# An antibody Fv against a DUF1330 domain-containing protein

The target was a DUF1330 domain-containing protein from Betaproteobacteria.

Target sequence: MAAYLVVDTLLDNPERYEQYKLRAKPLVEQYGGEYLARGGNMTLKETDLWTPSRLVLIRFPDAETANRFYDSAEYQEVLQISKKSARRTMIVLEGL

Starting Fv: VH: QVQLQQSGPRLVRPSQTLSLTCAISGDSVSSSAYYWSWIRQSPSRGLEWLGRTLIHISVYNDYAVSVKSRITVNPDTSRNQFTLQLNSVTPEDTALYYCARQNLLIGGVIFDYWGQGTLVTVSS VL: QSALTQPASVSGSPGQSITISCTGTSSFNIGDNPVTWYQQHPDKAPKVLLYYYDKRPSGVSSRFSGSKSGNTASLTISGLQAEDQADYHCSSLDDSDDVVFGGGTKLTVL

Predicted starting complex, target first:
């Protein structure tokens, strides 16, 4: 069952977040992740629960793999850059 | 001091493989902080990024769509270098070829060290 | 064609200010992607002038400034000097982090 990493990001420091983006992408792809959307244009329909800022959608082969990516020492090092430059909601969502 | 020294043939016949080497001193090709890229420049197309390599968990490569079917970029940790192979060249591949380091510790598209450039002519 | 459009040439006199534009084509939206400006003198490799629109590396003169509005980034050179005569390139990243360059602008100082 495919799993999806869904990320909403409010950028505090766009330049520093660019460092995160450039270093994270190789790791995502080396774990078999595929970017399906990466900060694309959004047409907002309903926002009663929240208003997303910048959405990223990444498909992984399964939830176990998505969690291994997130928990990896390599990604956790890169993740500290995002924590200094943005506020994020990030979830692993199991697909059908 | 980081230096990139290029080597390889300057004349290649059509349909052959263009091969260039970029030797790195003062830094490591295996550093996860840097992409190692090939970029070419011609009067008709200007600067054109061709592809890159990065060693993080394992070798990671990206190639420009325009050359993706013909290009290979390989790092060599034992010699601290990386190579370009461009197959099936035509005269339109005639250009000044650069290797360059992309610094991932700075936000943006930062090629901070470049090789000296190699003018490669593709003709019979 | 290039995904970023620059004027082929611009000119100015010593002491003037000039601006070079870098606009995404109809198929390329800069969005939140960075824009970097390079200066290239004849027979030399490009050198970074500005990164992420307007950030200046140490050692680069404050005469070089940048901005971004909509799908256009701009490089402004104030107090034009003879040594500013060079080619100027913009670059960005697409959504896959592939590097794109503008076609380049030749600046002539008259």
């Amino acid at each position: 069952m495919a799993a999806y990493l869904v990320v909403d990001t409010l950028l505090d420091n766009p330049e520093r977040y660019e460092q995160y983006k450039l270093r994270a992408k190789p790791l995502v792809e080396q774990y078999g992740g595929e970017y399906l959307a990466r900060g694309g244009n959004m047409t907002l329909k309903e926002t009663d629960l929240w208003t997303p800022s910048r959405l990223v959608l990444i498909r992984f082969p399964d939830a176990e793999t998505a969690n291994r990516f997130y928990d990896s020492a390599e990604y956790q090092e890169v993740l500290q850059i995002s924590k200094k430059s943005a506020r994020r909601t990030m979830i692993v969502l199991e697909g059908l | 001091q980081v230096q990139l020294q290029q080597s390889g043939p300057r004349l290649v016949r059509p349909s052959q493989t263009l091969s260039l080497t970029c030797a790195i001193s003062g830094d490591s090709v295996s550093s996860s902080a840097y992409y190692w890229s090939w970029i070419r420049q011609s009067p008709s197309r200007g600067l054109e990024w061709l592809g890159r390599t990065l060693i993080h968990i394992s070798v990671y490569n990206d190639y420009a769509v325009s050359v993706k079917s013909r290009i290979t970029v390989n790092p060599d940790t034992s010699r601290n270098q990386f190579t370009l192979q461009l197959n099936s060249v035509t005269p339109e591949d005639t250009a000044l070829y650069y290797c360059a380091r992309q610094n991932l510790l700075i936000g943006g598209v930062i090629f901070d060290y470049w090789g000296q450039g190699t003018l490669v002519t593709v003709s019979s | 064609q290039s995904a970023l459009t620059q004027p082929a040439s611009v000119s100015g006199s010593p002491g003037q200010s000039i601006t070079i534009s870098c606009t995404g084509t109809s198929s390329f939206n800069i969005g939140d992607n960075p824009v970097t400006w390079y200066q290239q003198h004849p027979d030399k490799a490009p050198k970074v002038l500005l990164y992420y629109y307007d950030k200046r590396p140490s050692g680069v003169s404050s005469r070089f400034s940048g901005s971004k509005s909509g799908n256009t980034a701009s490089l402004t050179i104030s107090g034009l000097q003879a040594e500013d005569q060079a080619d100027y390139h913009c670059s960005s990243l697409d959504d896959s982090d592939d590097v794109v360059f503008g076609g380049g602008t030749k600046l002539t100082v008259l």

Every structure and binding effect described here was computed, and none was measured.

## CDR-H3 and CDR-L3

We began with H:G107→A + L:D95→Q, and this variant was predicted to bind more strongly than the starting design. (H: and L: mark the heavy and light chains, each numbered sequentially; target residues have no prefix.) The CDR-H3 glycine had only grazed E15, E18 and Q19, whereas alanine, with its extra methyl group, packed against E15. In CDR-L3, glutamine kept the backbone hydrogen bond to R38, and elsewhere L:Y52 gained a hydrogen bond to the backbone of E15. Neither swap could be credited alone. Both went into the template, the best design so far and the basis for further variants.

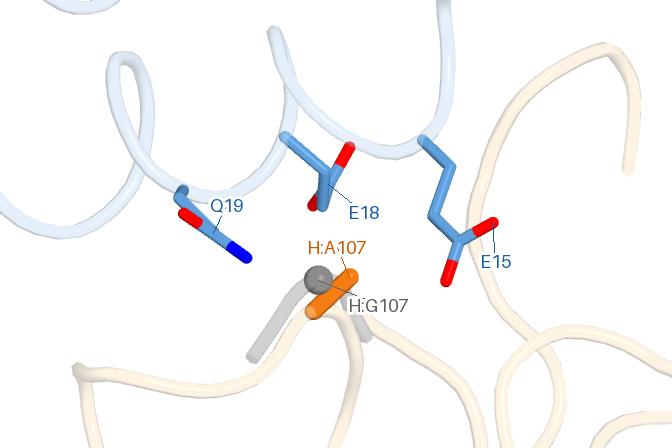
H:G107→A beside E15, E18 and Q19, with the old side chain in gray, the new one in orange and target residues in blue. Dashes in these pictures mark polar contacts in a single prediction; some don't hold up in repeat predictions, and the text doesn't count them.

So, H:L105→F + L:D97→F versus the template: the variant was modelled as the weaker binder. H:F105 leaned on R23 but lacked the leucine's backbone hydrogen bond to Q19. L:F97 lay against K25, R38 and the target's Y35, giving up the aspartate's salt bridge to R38. Apparently the new packing, even with a fresh salt bridge from L:D32 to R54, did not repay those polar losses.

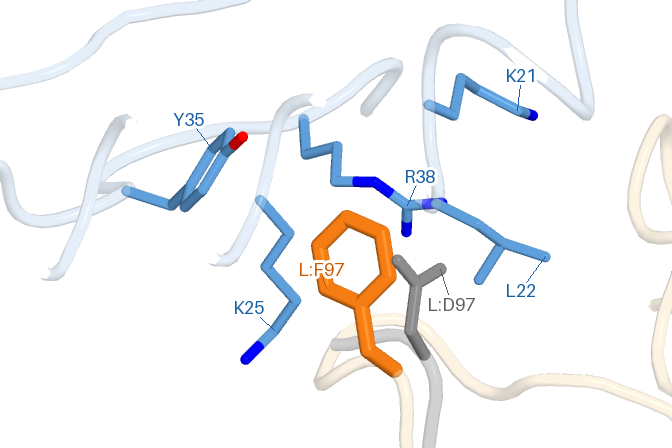
L:D97→F with target residues L22, K25, Y35 and R38.

Under H:A107→S, the predicted interaction with the target was essentially unaffected. Serine rested on E15 as alanine had, and added a hydrogen bond to its backbone. A hydroxyl has to give up water to bond at an interface, which may explain why this brought no clear benefit. Alanine stayed in the template.

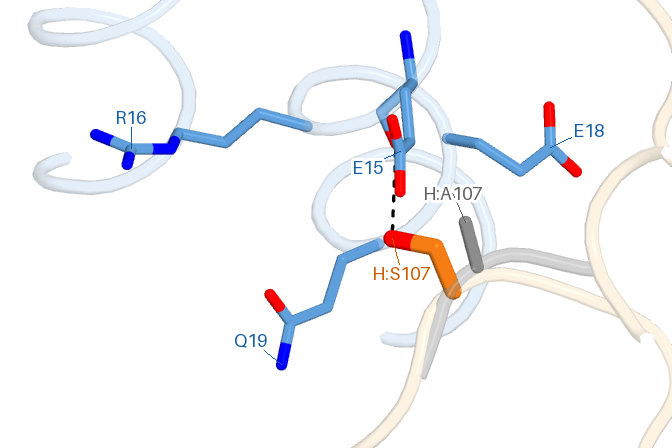
H:A107→S beside E15, R16, E18 and Q19.

## Around the target helix from K25 to Y31

In silico, H:I57→E lowered affinity sharply. This CDR-H2 isoleucine had nestled against L27, Y31 and E74, and with glutamate there the complex could not be placed with confidence. A carboxylate was probably a poor match twice over, facing both the nonpolar surfaces of L27 and Y31 and the negative charge of E74.

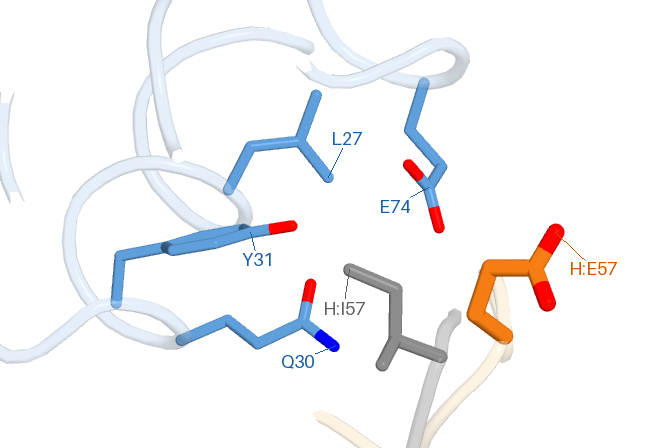
H:I57→E with L27, Q30, Y31 and E74.

From what the model said, H:Y35→E + L:S96→D likely diminished binding. The CDR-H1 tyrosine had packed against P26, while glutamate merely brushed L22. In CDR-L3, the serine's backbone hydrogen bond to K25 disappeared, and aspartate hardly reached K25 or R38 despite their positive charges. H:H56 also came away from E74. Both swaps removed a contact, so either could have been responsible.

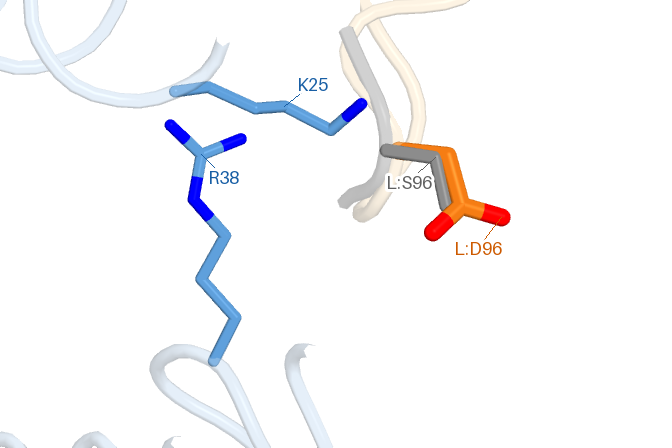
L:S96→D near K25 and R38.

Next we looked at H:Y60→F, and the predicted call was greatly reduced binding. This CDR-H2 tyrosine had hydrogen-bonded to K25 and E29 while lying across P26, E29 and Q30. Phenylalanine offered the same ring without the hydroxyl, yet no reliable binding arrangement emerged. That pointed to the hydroxyl and its hydrogen bonds as an important anchor.

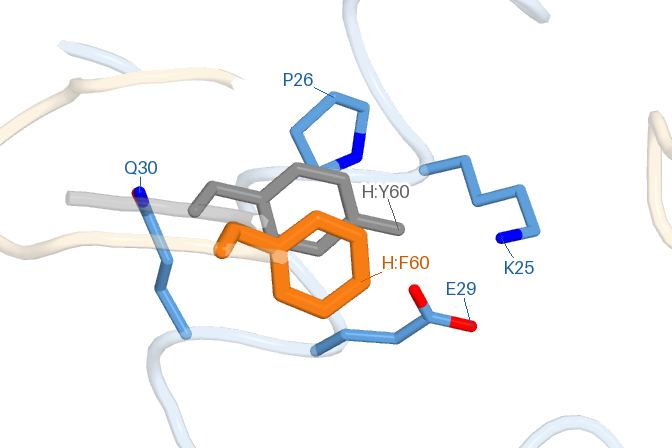
H:Y60→F with K25, P26, E29 and Q30.

## CDR-H3 along E15 to R23, and CDR-L3 beside R38

When H:A107→P + L:Q95→D was assessed, its computed binding was far weaker than the template's. Proline kept the packing on E15 and added Q19, and the restored aspartate kept the backbone bond to R38. Only the contact between H:H56 and E74 was lost, which hardly explained so large a drop. Proline may have strained the loop, or the reversal at L:95 may have mattered.

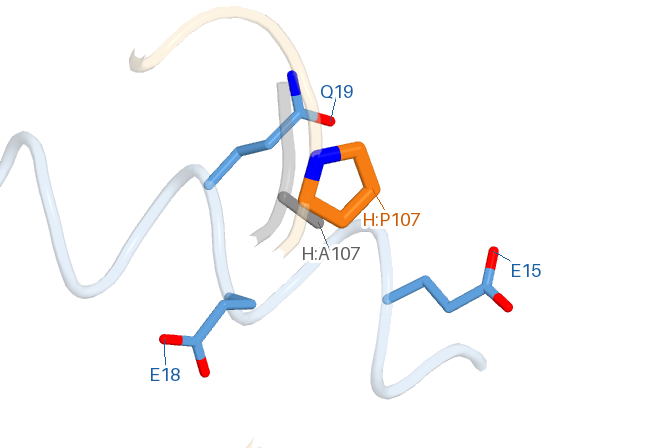
H:A107→P beside E15, E18 and Q19.

Set against the template, H:L104→E was predicted to bind much more weakly. Leucine had sat lightly against L22 and R23. Glutamate packed on L22 and made a backbone hydrogen bond to Q19, and new hydrogen bonds appeared at H:Y35, H:S58 and L:N33. However, H:H56 lost E74, H:I57 lost Y31, and L:Y52 lost its bond to E15. Placing a charge against nonpolar L22, and unsettling those other contacts, plausibly cost more than the added bonds returned.

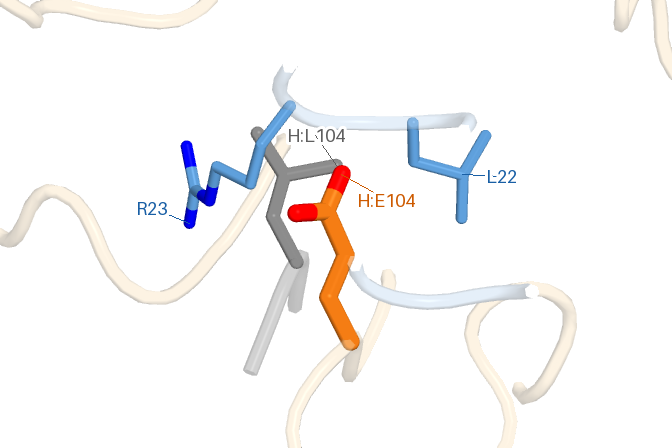
H:L104→E next to L22 and R23.

With H:I106→H + L:Q95→Y, the modelled interaction was disfavoured. Histidine only skimmed Q19, as isoleucine had. Tyrosine preserved the backbone bond to R38 and spread onto the target loop at G39 and G40. H:S58 gained a hydrogen bond to Q30, while L:Y52 lost its bond to E15. These mixed changes gave no clear reason for the decline.

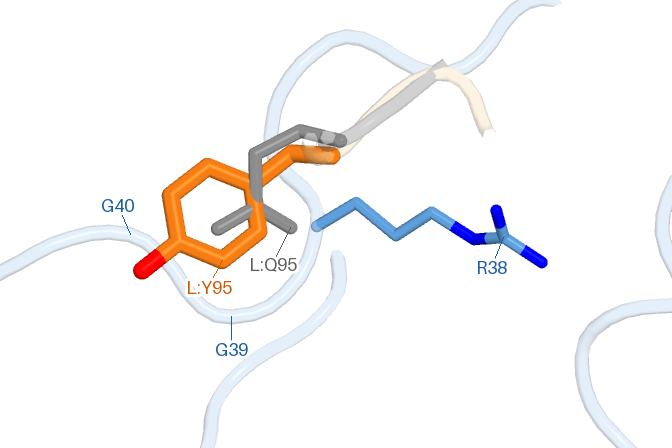
L:Q95→Y beside R38, G39 and G40.

## CDR-H2 and the patch around L22, K25 and R38

In the calculations, H:H56→R + H:I57→T cut affinity steeply. Histidine had touched L27 and E74 and made a backbone hydrogen bond to Q30, and isoleucine had covered L27, Y31 and E74. The variant gave no trustworthy pose to compare. Threonine, being smaller and more polar, may have weakened the same nonpolar contact that glutamate seemed to disturb, although the bulky arginine could also have contributed.

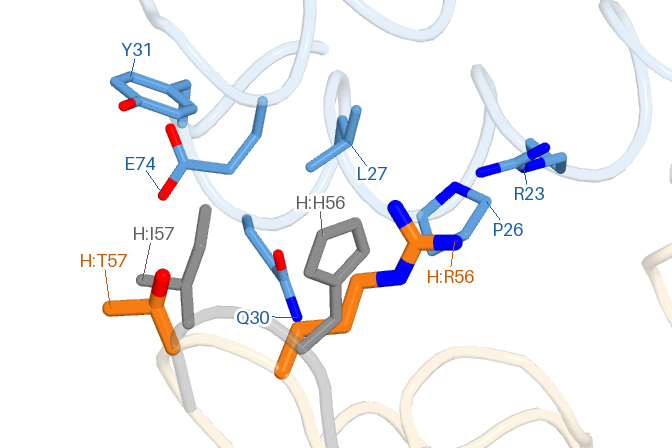
H:H56→R + H:I57→T with R23, P26, L27, Q30, Y31 and E74.

According to the model, L:Y52→S + L:D97→E likely weakened binding severely. The CDR-L2 tyrosine had packed on E15 and bonded to its backbone, a reach that serine could hardly match. The aspartate had fitted against L22 and K25 while pairing with R38, and glutamate carried that charge one carbon farther out. The variant's placement was uncertain, and the two effects could not be separated.

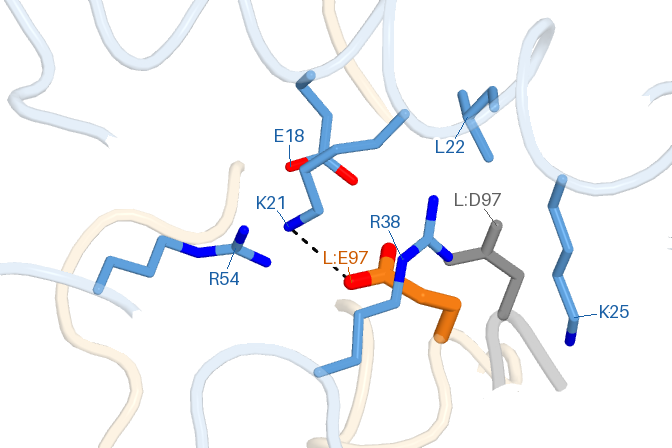
L:D97→E with E18, K21, L22, K25, R38 and R54.

For L:D97→G, the prediction was a large loss of binding, and the Fv found no convincing position on the target. Glycine removed a negative charge that had been close to E18, but it also removed the side chain that paired with R38 and packed on L22 and K25. Those contacts seemed to be worth much more than relief from the repulsion, though added loop flexibility may have played a part.

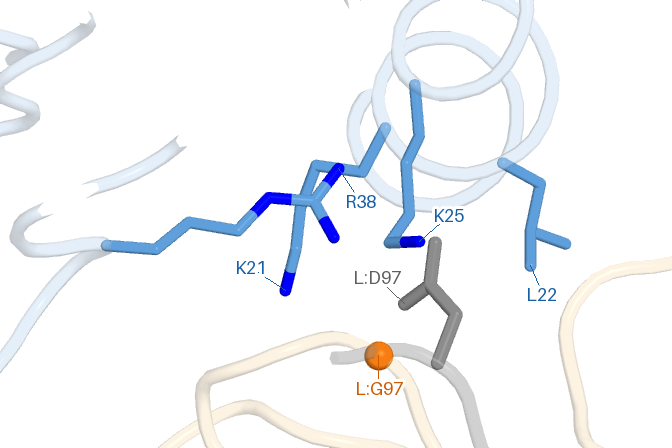
L:D97→G with K21, L22, K25 and R38.

We then assessed H:G108→N + L:Q95→E, which was expected to bind far less strongly than the template. Glycine had made glancing contact with E18 and L22, and glutamine had held the backbone bond to R38. No dependable structure showed what replaced them. Because that bond had survived with aspartate and tyrosine at L:95, crowding at H:108 was a reasonable suspicion, but glutamate could not be cleared.

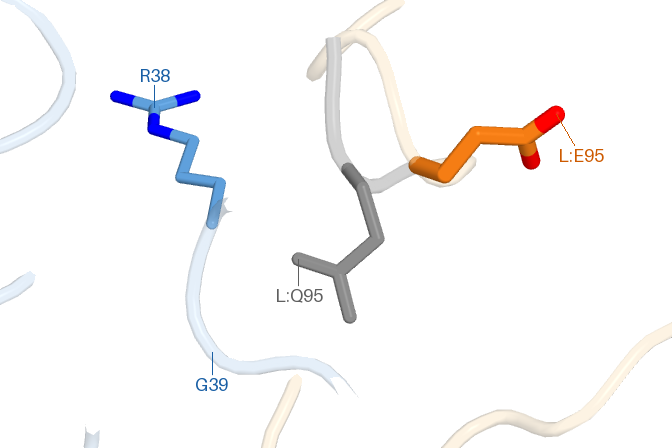
L:Q95→E beside R38 and G39.

So, H:H56→D versus the template: the two were predicted to bind about equally. Aspartate gave up the histidine's packing on L27 and E74 but still hydrogen-bonded to Q30. H:I57 and H:S58 made new contacts with Q30, and L:D32 reached P14, perhaps making up the difference. The histidine ring thus appeared replaceable, though the template kept it.

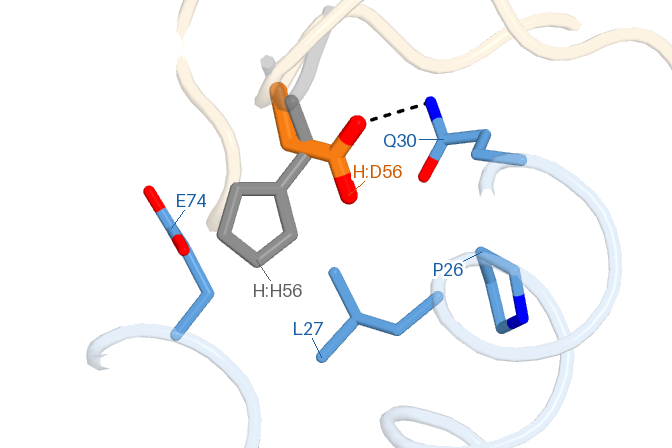
H:H56→D with P26, L27, Q30 and E74.

Under L:D97→R, the computed interaction was strongly disfavoured, and the binding geometry was left unresolved. A short acid that had packed on L22 and K25 and paired with R38 became a long, positively charged side chain. Repulsion from K25 and R38, together with the extra bulk, probably outweighed any attraction to E18.

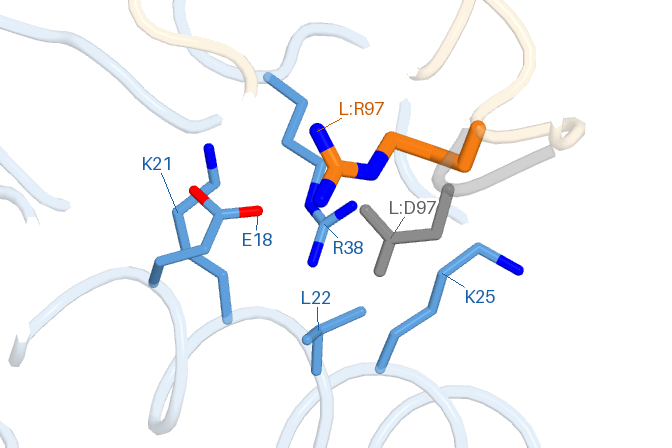
L:D97→R, laid onto the earlier design's pose, with E18, K21, L22, K25 and R38.

In silico, H:G108→R lowered affinity by a wide margin. Glycine had scarcely met E18 and L22, yet the arginine variant could not be confidently positioned. Taken with the earlier asparagine variant, this suggested that glycine mattered for the space it left or the backbone shape it allowed.

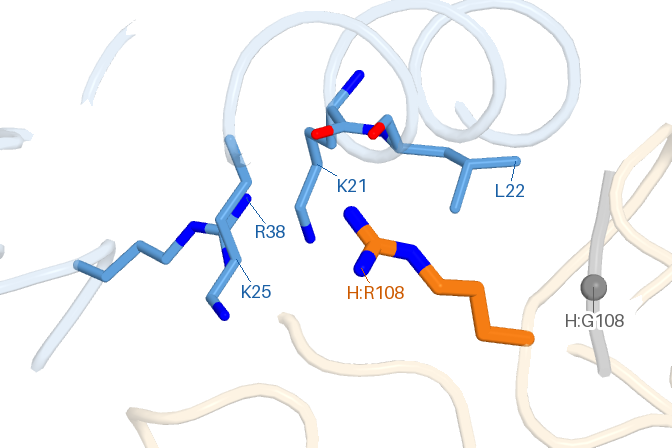
H:G108→R with K21, L22, K25 and R38.

## The CDR3 loops near E15 and L22

By the model's account, H:A107→P + L:D97→F likely reduced binding. Proline again touched Q19 as well as E15. Phenylalanine packed broadly over K21, L22, K25 and R38, but could not replace the salt bridge. Both variants containing L:F97 kept a defined pose, hinting that its packing partly stood in for aspartate, although neither tested that swap alone.

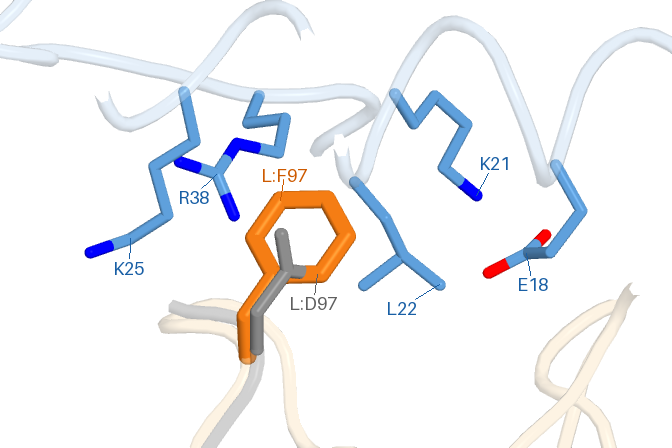
L:D97→F with E18, K21, L22, K25 and R38.

We looked at H:V109→G, and the predicted call was greatly enhanced binding. Valine had made no lasting contact with the target, and glycine only just reached L22. Nearby, H:L105 gained packing on R23, while L:Y52 lost its hydrogen bond to the E15 backbone. Such modest changes did not account for the size of the gain. Removing a branched side chain may have let CDR-H3 settle more comfortably against the helix. This variant became the template.

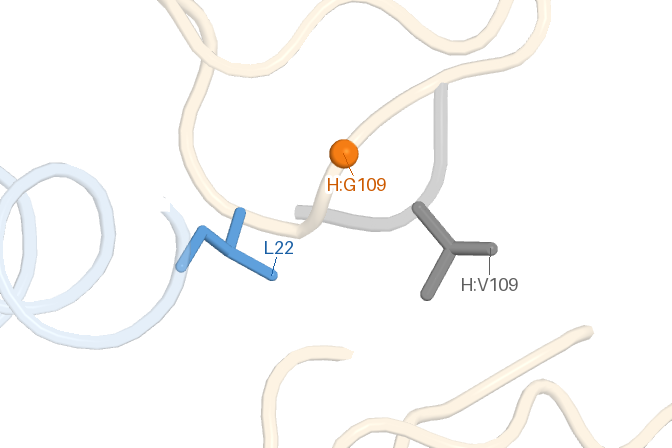
H:V109→G near L22.

## The interface as a whole

The best design combined H:G107→A + H:V109→G + L:D95→Q. It was predicted to bind far better than the starting Fv, with a confidently modelled interface.

Final Fv: VH: QVQLQQSGPRLVRPSQTLSLTCAISGDSVSSSAYYWSWIRQSPSRGLEWLGRTLIHISVYNDYAVSVKSRITVNPDTSRNQFTLQLNSVTPEDTALYYCARQNLLIAGGIFDYWGQGTLVTVSS VL: QSALTQPASVSGSPGQSITISCTGTSSFNIGDNPVTWYQQHPDKAPKVLLYYYDKRPSGVSSRFSGSKSGNTASLTISGLQAEDQADYHCSSLDQSDDVVFGGGTKLTVL

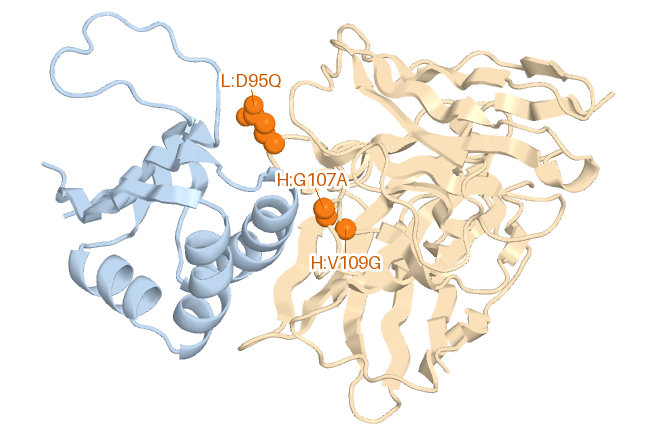
The whole final complex, with the target in pale blue, the binder in pale orange and side chains that differ from the start as orange spheres.

So what did this target want from a binder? The predictions favoured a nonpolar side chain at H:57 against L27, tyrosine with its hydroxyl at H:60 for K25 and E29, leucine at H:104 against L22 and R23, and aspartate at L:97 to pair with R38. Single swaps at each of these positions caused large predicted losses. H:L105 and L:Y52 also sat in the final interface, but were changed only alongside other residues, so the case for keeping them was less direct.

Within CDR-H3, the predictions favoured small residues: alanine or serine at H:107, and glycine at H:108 and H:109. H:56 tolerated aspartate, while glutamine at L:95 was carried forward without a test of its own. The things to avoid were acids at H:57 and H:104, bulk at H:108, loss of the H:Y60 hydroxyl, removal or reversal of the charge at L:97 and, less certainly, proline at H:107. Extra contacts alone did not promise better predicted binding, which was strongest with the anchors intact and small side chains from H:107 to H:109.